Client: The target is a DUF4258 domain-containing protein from Cyanophyceae: MENFRYQLTEHASEQVSKRNIQLEWIEQVLQSPIKTKPDDKDPELRAAYGVIPEKDDRILRVVYNFTVEPWKIVTAHFDRNATSKHKRGLL

The starting antibody Fv, numbered sequentially along each chain, is: VH: EVQLVQSGAEVKKPGESLKISCKGSGYDFTLYILGWVRQMPGKGLEWMGLIAPKSSRVEYSPSFQGQVTISADKSITTAYLQWSSLKASDTAMYYCARALSANSLAYDSWGQGTLVTVSS VL: DIVMTQTPLSSPVTLGQPASISCRSSQSLRFAAGQNFLSWLQQRPGQPPRLLIYEASNRASGVPDRFSGSGAGTDFTLKISRVEAEDVGVYYCMQDFHPPLTFGGGTKVEIK

The two are predicted to dock like this:
Amino acid sequence: MENFRYQLTEHASEQVSKRNIQLEWIEQVLQSPIKTKPDDKDPELRAAYGVIPEKDDRILRVVYNFTVEPWKIVTAHFDRNATSKHKRGLL
Amino acid sequence: EVQLVQSGAEVKKPGESLKISCKGSGYDFTLYILGWVRQMPGKGLEWMGLIAPKSSRVEYSPSFQGQVTISADKSITTAYLQWSSLKASDTAMYYCARALSANSLAYDSWGQGTLVTVSS
Amino acid sequence: DIVMTQTPLSSPVTLGQPASISCRSSQSLRFAAGQNFLSWLQQRPGQPPRLLIYEASNRASGVPDRFSGSGAGTDFTLKISRVEAEDVGVYYCMQDFHPPLTFGGGTKVEIK
């Protein structure tokens, strides 16, 4: 069905469920991020940021390991600082 | 300036072991992924695998899984490629390379190469 | 595994004339608008590979502006606007979308 493949870690699955984050939002962020950045401490990780219109244009931050196939989602959450920066045109 | 300096050329016989090295300098060794690339005589480039030096986690190409061991010693900023039992088909040039950034696995710095010749 | 198909195999060119090299991937290398995880490498005779282009179109540091990359998704091109003698060598595309990283078969650029 999808050409782009990813897998959630057990921890990320728990976070996604607990925070009511839709898998479709994670897919949207990974396919069309407005920004990506490396992790300061772990060279295997990236953070992708994307706007979620269904959540009042809040920014969803998705951290994933890009050095494996499929990519593994490590964490996901709505990022208040990134949302603030985006609404000011600074992200 | 980023430098990757590899160990010198090796002439070996089938069945012998070998460990070649790649010493990185001019950057924080633990913050960049390193890769190993093989080039057989007169052939193209083949990706062998990568190492994340901070965790020592290795991702192997399926073609090289179980054929070689990739490792690193971060205290001396050095990555290694090793064989327990060389074959004549291991005759090739071997390059180490450093990834450009965590946003890509593009290799922006390359070692000079280590020629390994395995003949009976 | 993502298969990289590179054409032509050999590209003889007259000095000062353009050269164009094509690379096609079996899967999309597109991650975001403007990001395609495709690199171009140059290997001069007797030398290690050298990064020319990353993310399809960005020149690496120190690479002359006669080299340009373009394309997206599955279809990519490296162009040399005016070939110089020092451009002789083999050019490889490489995908860095995910492991295993894979290379095109190479294109030999030579003068004549």
């Amino acid at each position: 069905m999808e050409n782009f493949r990813y897998q959630l870690t057990e921890h990320a699955s728990e976070q996604v469920s607990k925070r009511n984050i839709q898998l479709e939002w994670i897919e949207q962020v990974l396919q069309s991020p407005i920004k990506t950045k490396p992790d300061d401490k772990d060279p295997e990780l990236r953070a992708a940021y994307g706007v979620i219109p269904e959540k009042d244009d809040r920014i969803l931050r998705v951290v994933y390991n890009f050095t494996v196939e499929p990519w593994k989602i490590v964490t996901a959450h709505f990022d208040r600082n990134a949302t603030s920066k985006h609404k000011r045109g600074l992200l | 300036e980023v430098q990757l300096v590899q160990s010198g050329a090796e002439v070996k016989k089938p069945g012998e072991s070998l460990k070649i090295s790649c010493k990185g300098s001019g950057y924080d060794f633990t913050l960049y992924i390193l890769g190993w690339v093989r080039q057989m005589p007169g052939k193209g480039l083949e990706w062998m695998g990568l190492i994340a030096p901070k965790s020592s986690r290795v991702e192997y190409s399926p073609s090289f899984q179980g054929q070689v061991t990739i490792s690193a010693d971060k205290s001396i900023t050095t990555a290694y490629l090793q064989w327990s039992s060389l074959k004549a088909s291991d005759t090739a040039m071997y390059y180490c390379a450093r990834a450009l950034s965590a946003n890509s696995l593009a290799y922006d710095s390359w070692g000079q190469g280590t020629l390994v010749t395995v003949s009976s | 595994d993502i298969v990289m198909t590179q054409t032509p195999l050999s590209s003889p060119v007259t000095l000062g004339q353009p050269a164009s090299i094509s690379c096609r991937s079996s899967q999309s290398l597109r991650f975001a608008a403007g990001q395609n995880f495709l690199s171009w490498l140059q290997q001069r005779p007797g030398q290690p590979p050298r990064l020319l282009i990353y993310e399809a179109s960005n020149r690496a540091s120190g690479v002359p502006d006669r080299f340009s990359g373009s394309g997206a998704g599955t279809d990519f091109t490296l162009k040399i606007s005016r070939v110089e003698a020092e451009d002789v060598g083999v050019y490889y595309c490489m995908q860095d979308f995910h492991p295993p990283l894979t290379f095109g078969g190479g294109t030999k650029v030579e003068i004549k």

Consultant: Every structure and binding outcome here comes from computation rather than experiment.

Client: Consider light A32G. Does it raise, lower, or preserve binding?

Consultant: It raises predicted binding, so this variant becomes the working design. Light Ala32 rests against target Pro33, which glycine only grazes, and heavy Ser55 loses its hydrogen bond to target Glu44. These losses don't explain the gain, though glycine may let the loop settle more comfortably.

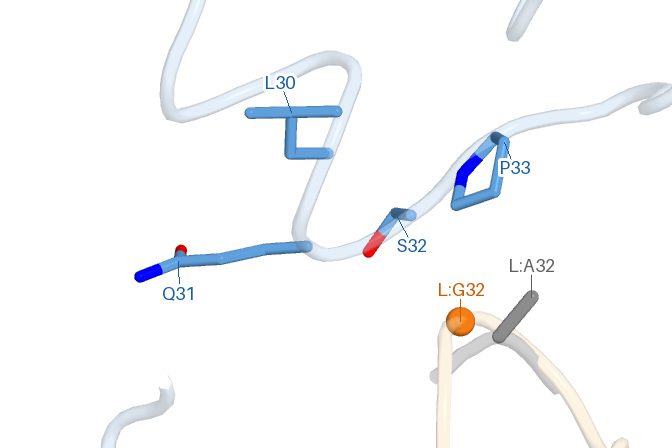
Light A32G beside target Leu30 to Pro33, with the old side chain gray, the new one orange and target residues blue. Here and below, any dashes link polar atoms that lie close in one sampled model; the text counts only contacts that most of the models share.

Client: Does heavy L31R with light P99F improve binding?

Consultant: No, predicted binding is far worse. Heavy Leu31 only brushes the target, while light Pro99 sits against target Thr67 and Val68. The variant has no reliable placement. Phenylalanine may be too bulky there, but either swap could be responsible.

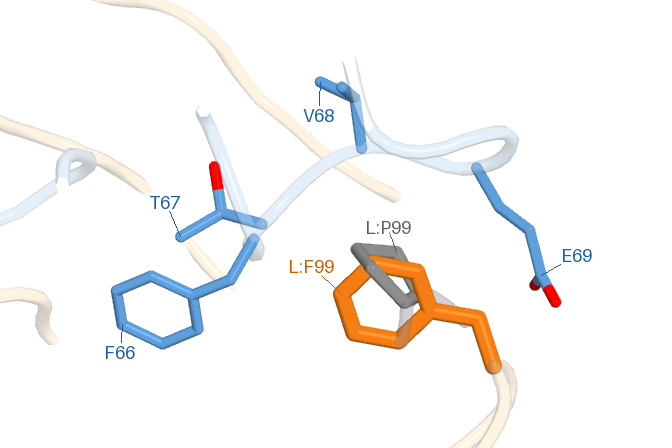
Light P99F beside target Phe66 to Glu69.

Client: Is the light F31G variant a weaker or stronger partner?

Consultant: Much weaker, the prediction suggests. Light Phe31, in CDR-L1, nestles among target Phe4, Leu30, Pro33, Tyr64 and Trp71. Glycine offers only backbone hydrogen bonds to target Thr36, and light Phe97 and Gln35 lose contacts too. This hydrophobic patch apparently needs a ring to cover it.

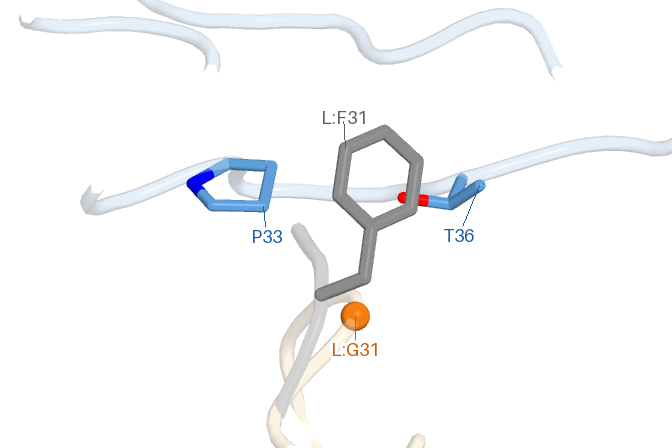
Light F31G near target Pro33 and Thr36, with the old binder overlaid on the new pose.

Client: Does heavy Y32V/I33M/A52N make a better or a worse binder?

Consultant: A worse one, as modelled. Heavy position 32 still skims target Pro43, and heavy Met33 extends isoleucine's packing to target Thr67. Heavy Asn52 replaces alanine's contact against target Glu44 with hydrogen bonds to it and Asp42. However, heavy Arg57 loses its bond to the target Thr67 backbone, so the larger side chains may disturb a useful neighbour.

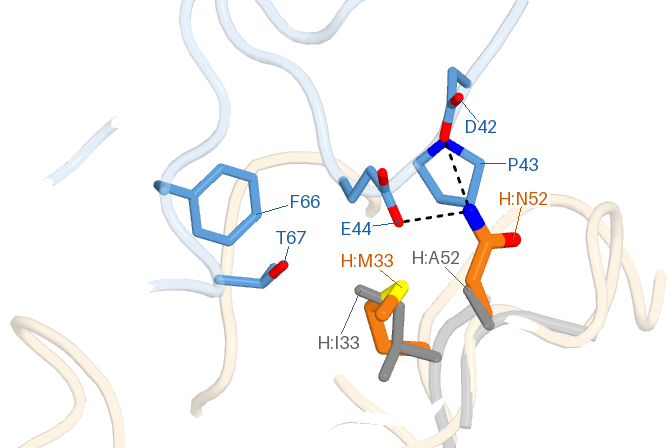
Heavy I33M/A52N near target Asp42, Pro43, Glu44 and Thr67.

Client: Would light A33I bind less well than the working design?

Consultant: No, it is predicted to bind about as well, and it isn't kept. Alanine grazes target Pro33, and isoleucine adds only a glancing touch on target Ile34, probably burying too little surface to matter.

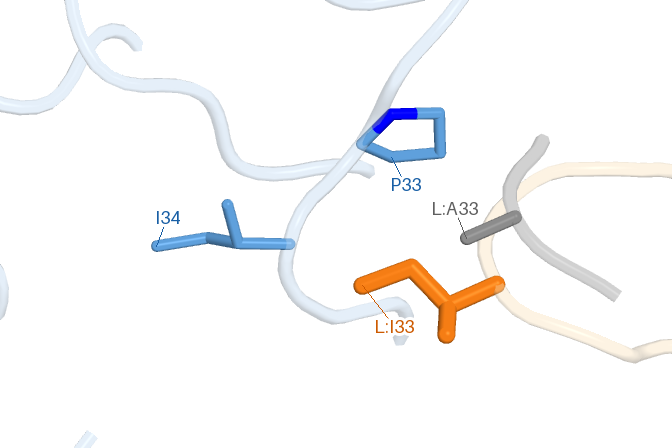
Light A33I beside target Pro33 and Ile34.

Client: We're deciding what to keep, so should heavy K54F bind worse than the working design?

Consultant: Yes, it is expected to bind worse. Heavy Lys54, in CDR-H2, hydrogen-bonds to the backbone of target Lys41. Phenylalanine instead leans on target Asp42 and Pro43, and heavy Ser55 regains its bond. This acidic loop seems to prefer a positively charged donor to extra packing.

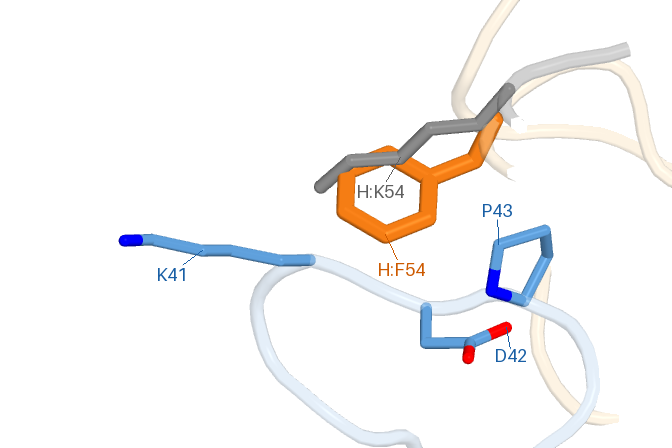
Heavy K54F beside target Lys41, Asp42 and Pro43.

Client: Consider light A33Q/F37I. Does it raise, lower, or preserve binding?

Consultant: It lowers predicted binding. Light Gln33 gains packing against target Ile34, but light Ile37 loses the contact phenylalanine makes with target Arg46. Hydrogen bonds to target Thr36 and Trp71 also disappear. Aromatic rings pair well with arginine, so I suspect F37I, though it isn't isolated.

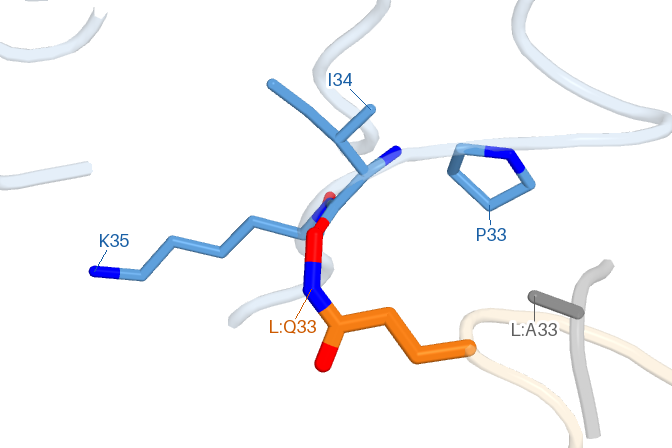
Light A33Q beside target Pro33, Ile34 and Lys35.

Client: Does heavy I33R/L105H improve binding?

Consultant: No, modelled binding is far worse, with no dependable pose. In the working design, heavy Ile33 lies against target Pro43 and Glu44, and heavy Leu105 against target Phe66. Charged or polar replacements may spoil that packing, even with a glutamate nearby for arginine.

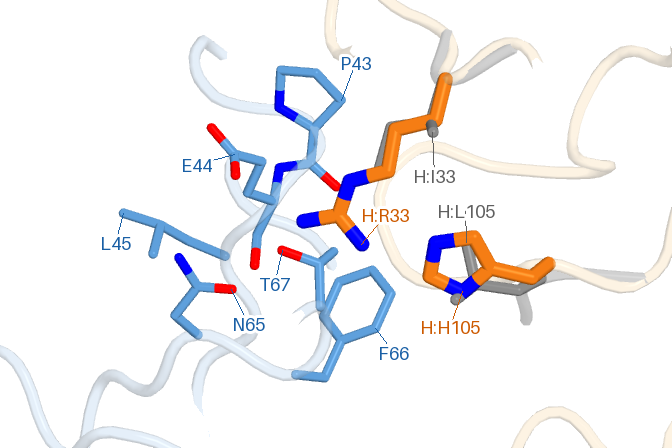
Heavy I33R/L105H overlaid on the earlier pose, near target Pro43, Glu44 and Phe66.

Client: Is light R30L/A33G a weaker or stronger partner?

Consultant: Neither, by prediction, so the working design stays. Light Arg30 has no stable contact, and leucine merely brushes target Met1. Light position 33 skims target Pro33 either way. Both positions look peripheral.

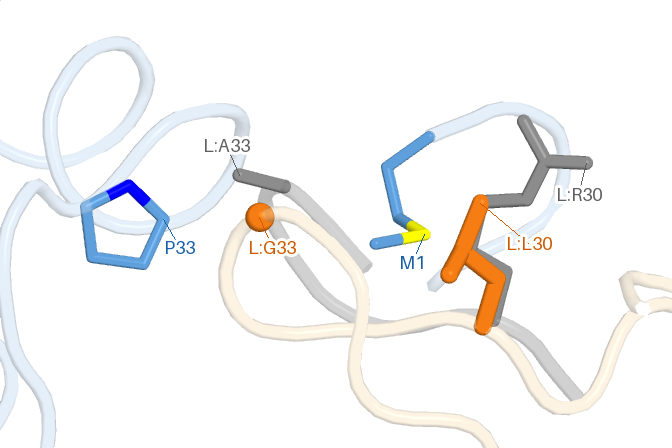
Light R30L/A33G near target Met1 and Pro33.

Client: Does heavy A52Y with light P99K make a better or a worse binder?

Consultant: A far worse one in the predictions, which give it no convincing placement. Heavy Ala52 fits against target Glu44, and light Pro99 against target Thr67 and Val68. Both are compact, so either larger replacement could crowd the interface.

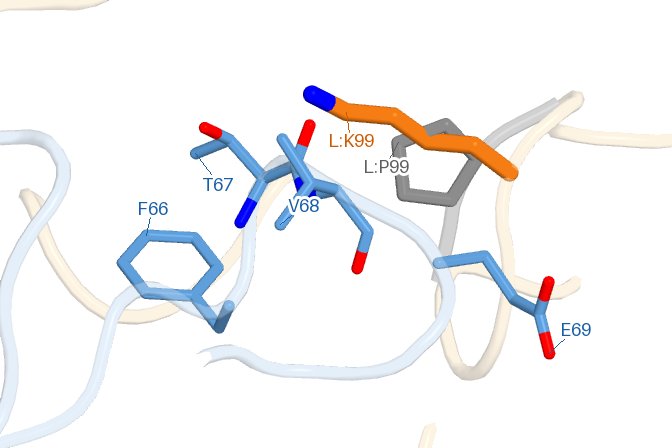
Light P99K overlaid on the earlier pose, beside target Phe66 to Glu69.

Client: Would light A33P/G34E bind less well than the working design?

Consultant: No, it is predicted to bind better, and both swaps carry forward. Light Pro33 grazes target Pro33, as alanine does, and also Ile34. Light position 34 has no steady contact before or after. Elsewhere, light Phe31 gains target Ala48 and heavy Ser55 bonds to target Glu44 again, while heavy Ala102 leaves target Pro43. The benefit may come indirectly, through the shape of CDR-L1.

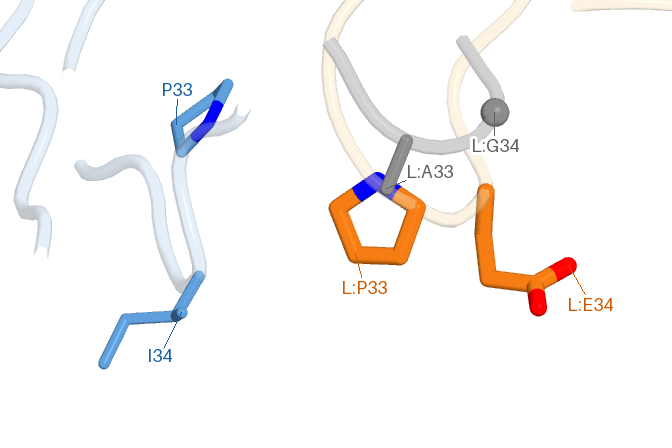
Light A33P/G34E beside target Pro33 and Ile34.

Client: Should heavy T30Y/A52T with light F31H bind worse than this working design?

Consultant: No, it is expected to bind about the same, and it isn't kept. Light His31 retains much of phenylalanine's packing, giving up target Thr36 and Ala48 but hydrogen-bonding to target Tyr64 and the Leu30 backbone. Heavy Thr52 adds a bond to target Glu44, and heavy position 30 stays marginal. Heavy Ser55 and Arg57 lose hydrogen bonding, so gains and losses may cancel.

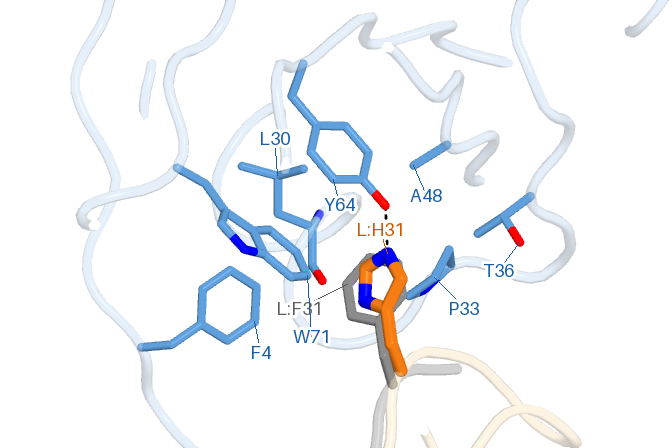
Light F31H among target Leu30, Pro33, Tyr64 and Trp71.

Client: Consider heavy T30S/N103Y/L105Y. Does it raise, lower, or preserve binding?

Consultant: It lowers predicted binding sharply. Heavy Asn103, in CDR-H3, hydrogen-bonds to the backbone of target Asp39, Asp42 and Leu45, and its own backbone bonds to target Arg46. Tyrosine there holds no lasting contact. Heavy Tyr105 still meets target Phe66 and heavy Ser30 still brushes target Pro43, so losing the asparagine is the likeliest cause.

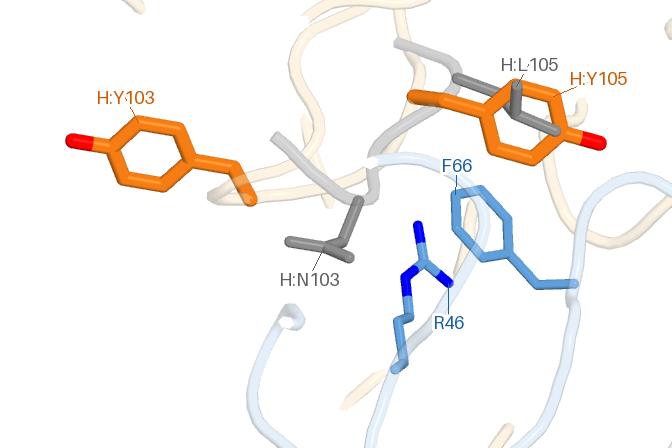
Heavy N103Y/L105Y near target Arg46 and Phe66, with the old binder overlaid on the new pose.

Client: Does heavy L31D with light Q27L/Q35G improve binding?

Consultant: Yes, predicted binding improves, and this becomes the working design. Light Gln27 only grazes target Asn3, whereas leucine settles against target Glu2. Light Gly35 gives up glutamine's hydrogen bond to target Thr36, and heavy Asp31, like leucine, skims target Pro43. The new packing may help, but no single swap can take the credit.

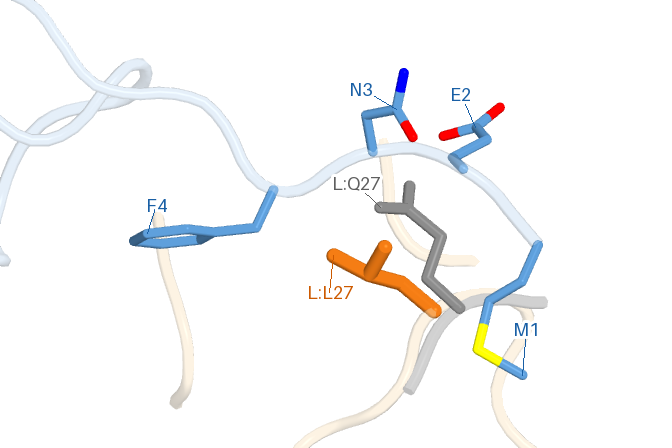
Light Q27L beside target Met1 to Phe4.

Client: Is heavy L105I with light F31Y/P99E a weaker or stronger partner?

Consultant: Far weaker, as modelled, with no trustworthy pose. Heavy Ile105 changes the shape facing target Phe66, light Tyr31 adds a hydroxyl at the hydrophobic patch, and light Glu99 brings negative charge near target Val68 and Glu69. Any could hurt, though every variant replacing light Pro99 has fared badly.

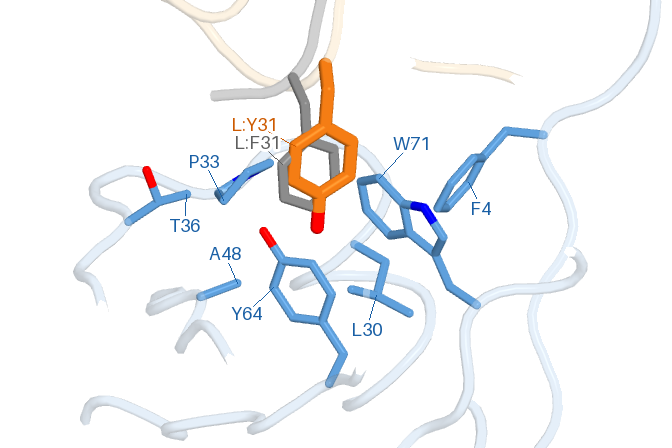
Light F31Y overlaid on the earlier pose, among target Phe4, Leu30, Tyr64 and Trp71.

Client: Does heavy R57P make a better or a worse binder?

Consultant: A far worse one, by prediction. Heavy Arg57 forms a salt bridge with target Glu44 and hydrogen-bonds to target Thr67, linking two target loops. Proline can do neither and may distort CDR-H2, and the variant finds no reliable placement.

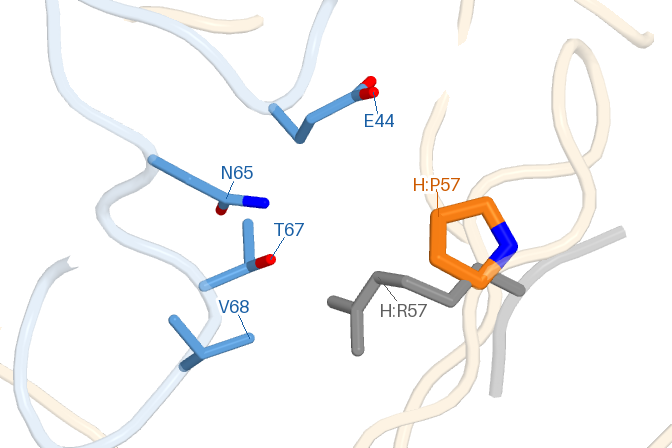
Heavy R57P near target Glu44, Asn65, Thr67 and Val68.

Client: Would heavy Y32V/K54N/N103I bind less well than the working design?

Consultant: Yes, far less well in the predictions, which leave its pose uncertain. Heavy Tyr32 has no stable contact to lose. Heavy Asn54 may be too short to reach the target Lys41 backbone, and heavy Ile103 lacks the amide that suits the backbone of that same loop. Those two are the likelier causes.

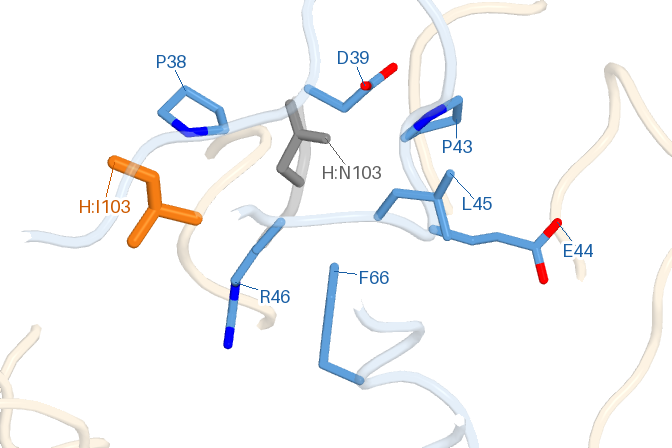
Heavy N103I overlaid on the earlier pose, near target Pro38, Asp39, Leu45 and Arg46.

Client: Which design comes out best overall?

Consultant: The one carrying heavy L31D and light Q27L/A32G/A33P/G34E/Q35G. Its interface is confidently modelled, and it is predicted to bind far better than the start: VH: EVQLVQSGAEVKKPGESLKISCKGSGYDFTDYILGWVRQMPGKGLEWMGLIAPKSSRVEYSPSFQGQVTISADKSITTAYLQWSSLKASDTAMYYCARALSANSLAYDSWGQGTLVTVSS VL: DIVMTQTPLSSPVTLGQPASISCRSSLSLRFGPEGNFLSWLQQRPGQPPRLLIYEASNRASGVPDRFSGSGAGTDFTLKISRVEAEDVGVYYCMQDFHPPLTFGGGTKVEIK

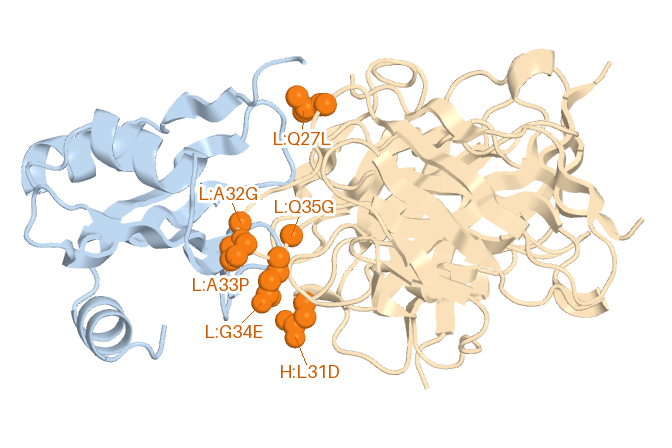
The final complex, with the target pale blue, the binder pale orange and side chains that differ from the start as orange spheres.

Client: What does this target want from a binder?

Consultant: The predictions favor a ring at light 31, over the hydrophobic patch around target Leu30, Tyr64 and Trp71. Phenylalanine suits it, and histidine appears tolerated. They also favor heavy Arg57 and Lys54 as positive hydrogen-bond donors to the target loop holding Lys41 and Glu44. Single swaps support all three positions.

Combined swaps suggest, less firmly, keeping heavy Asn103's small amide, nonpolar heavy Ile33 and Leu105, something small at heavy 52, aromatic light Phe37 and compact light Pro99. Light Phe97 also lies against target Phe4 and Trp71, though no variant tests it.

The predicted gains all involve CDR-L1 changes around an intact light Phe31. The predictions favor adjusting that rim while avoiding bulk or charge at the snug nonpolar contacts, and keeping the heavy chain's hydrogen bonds to the target backbone rather than trading them for extra packing.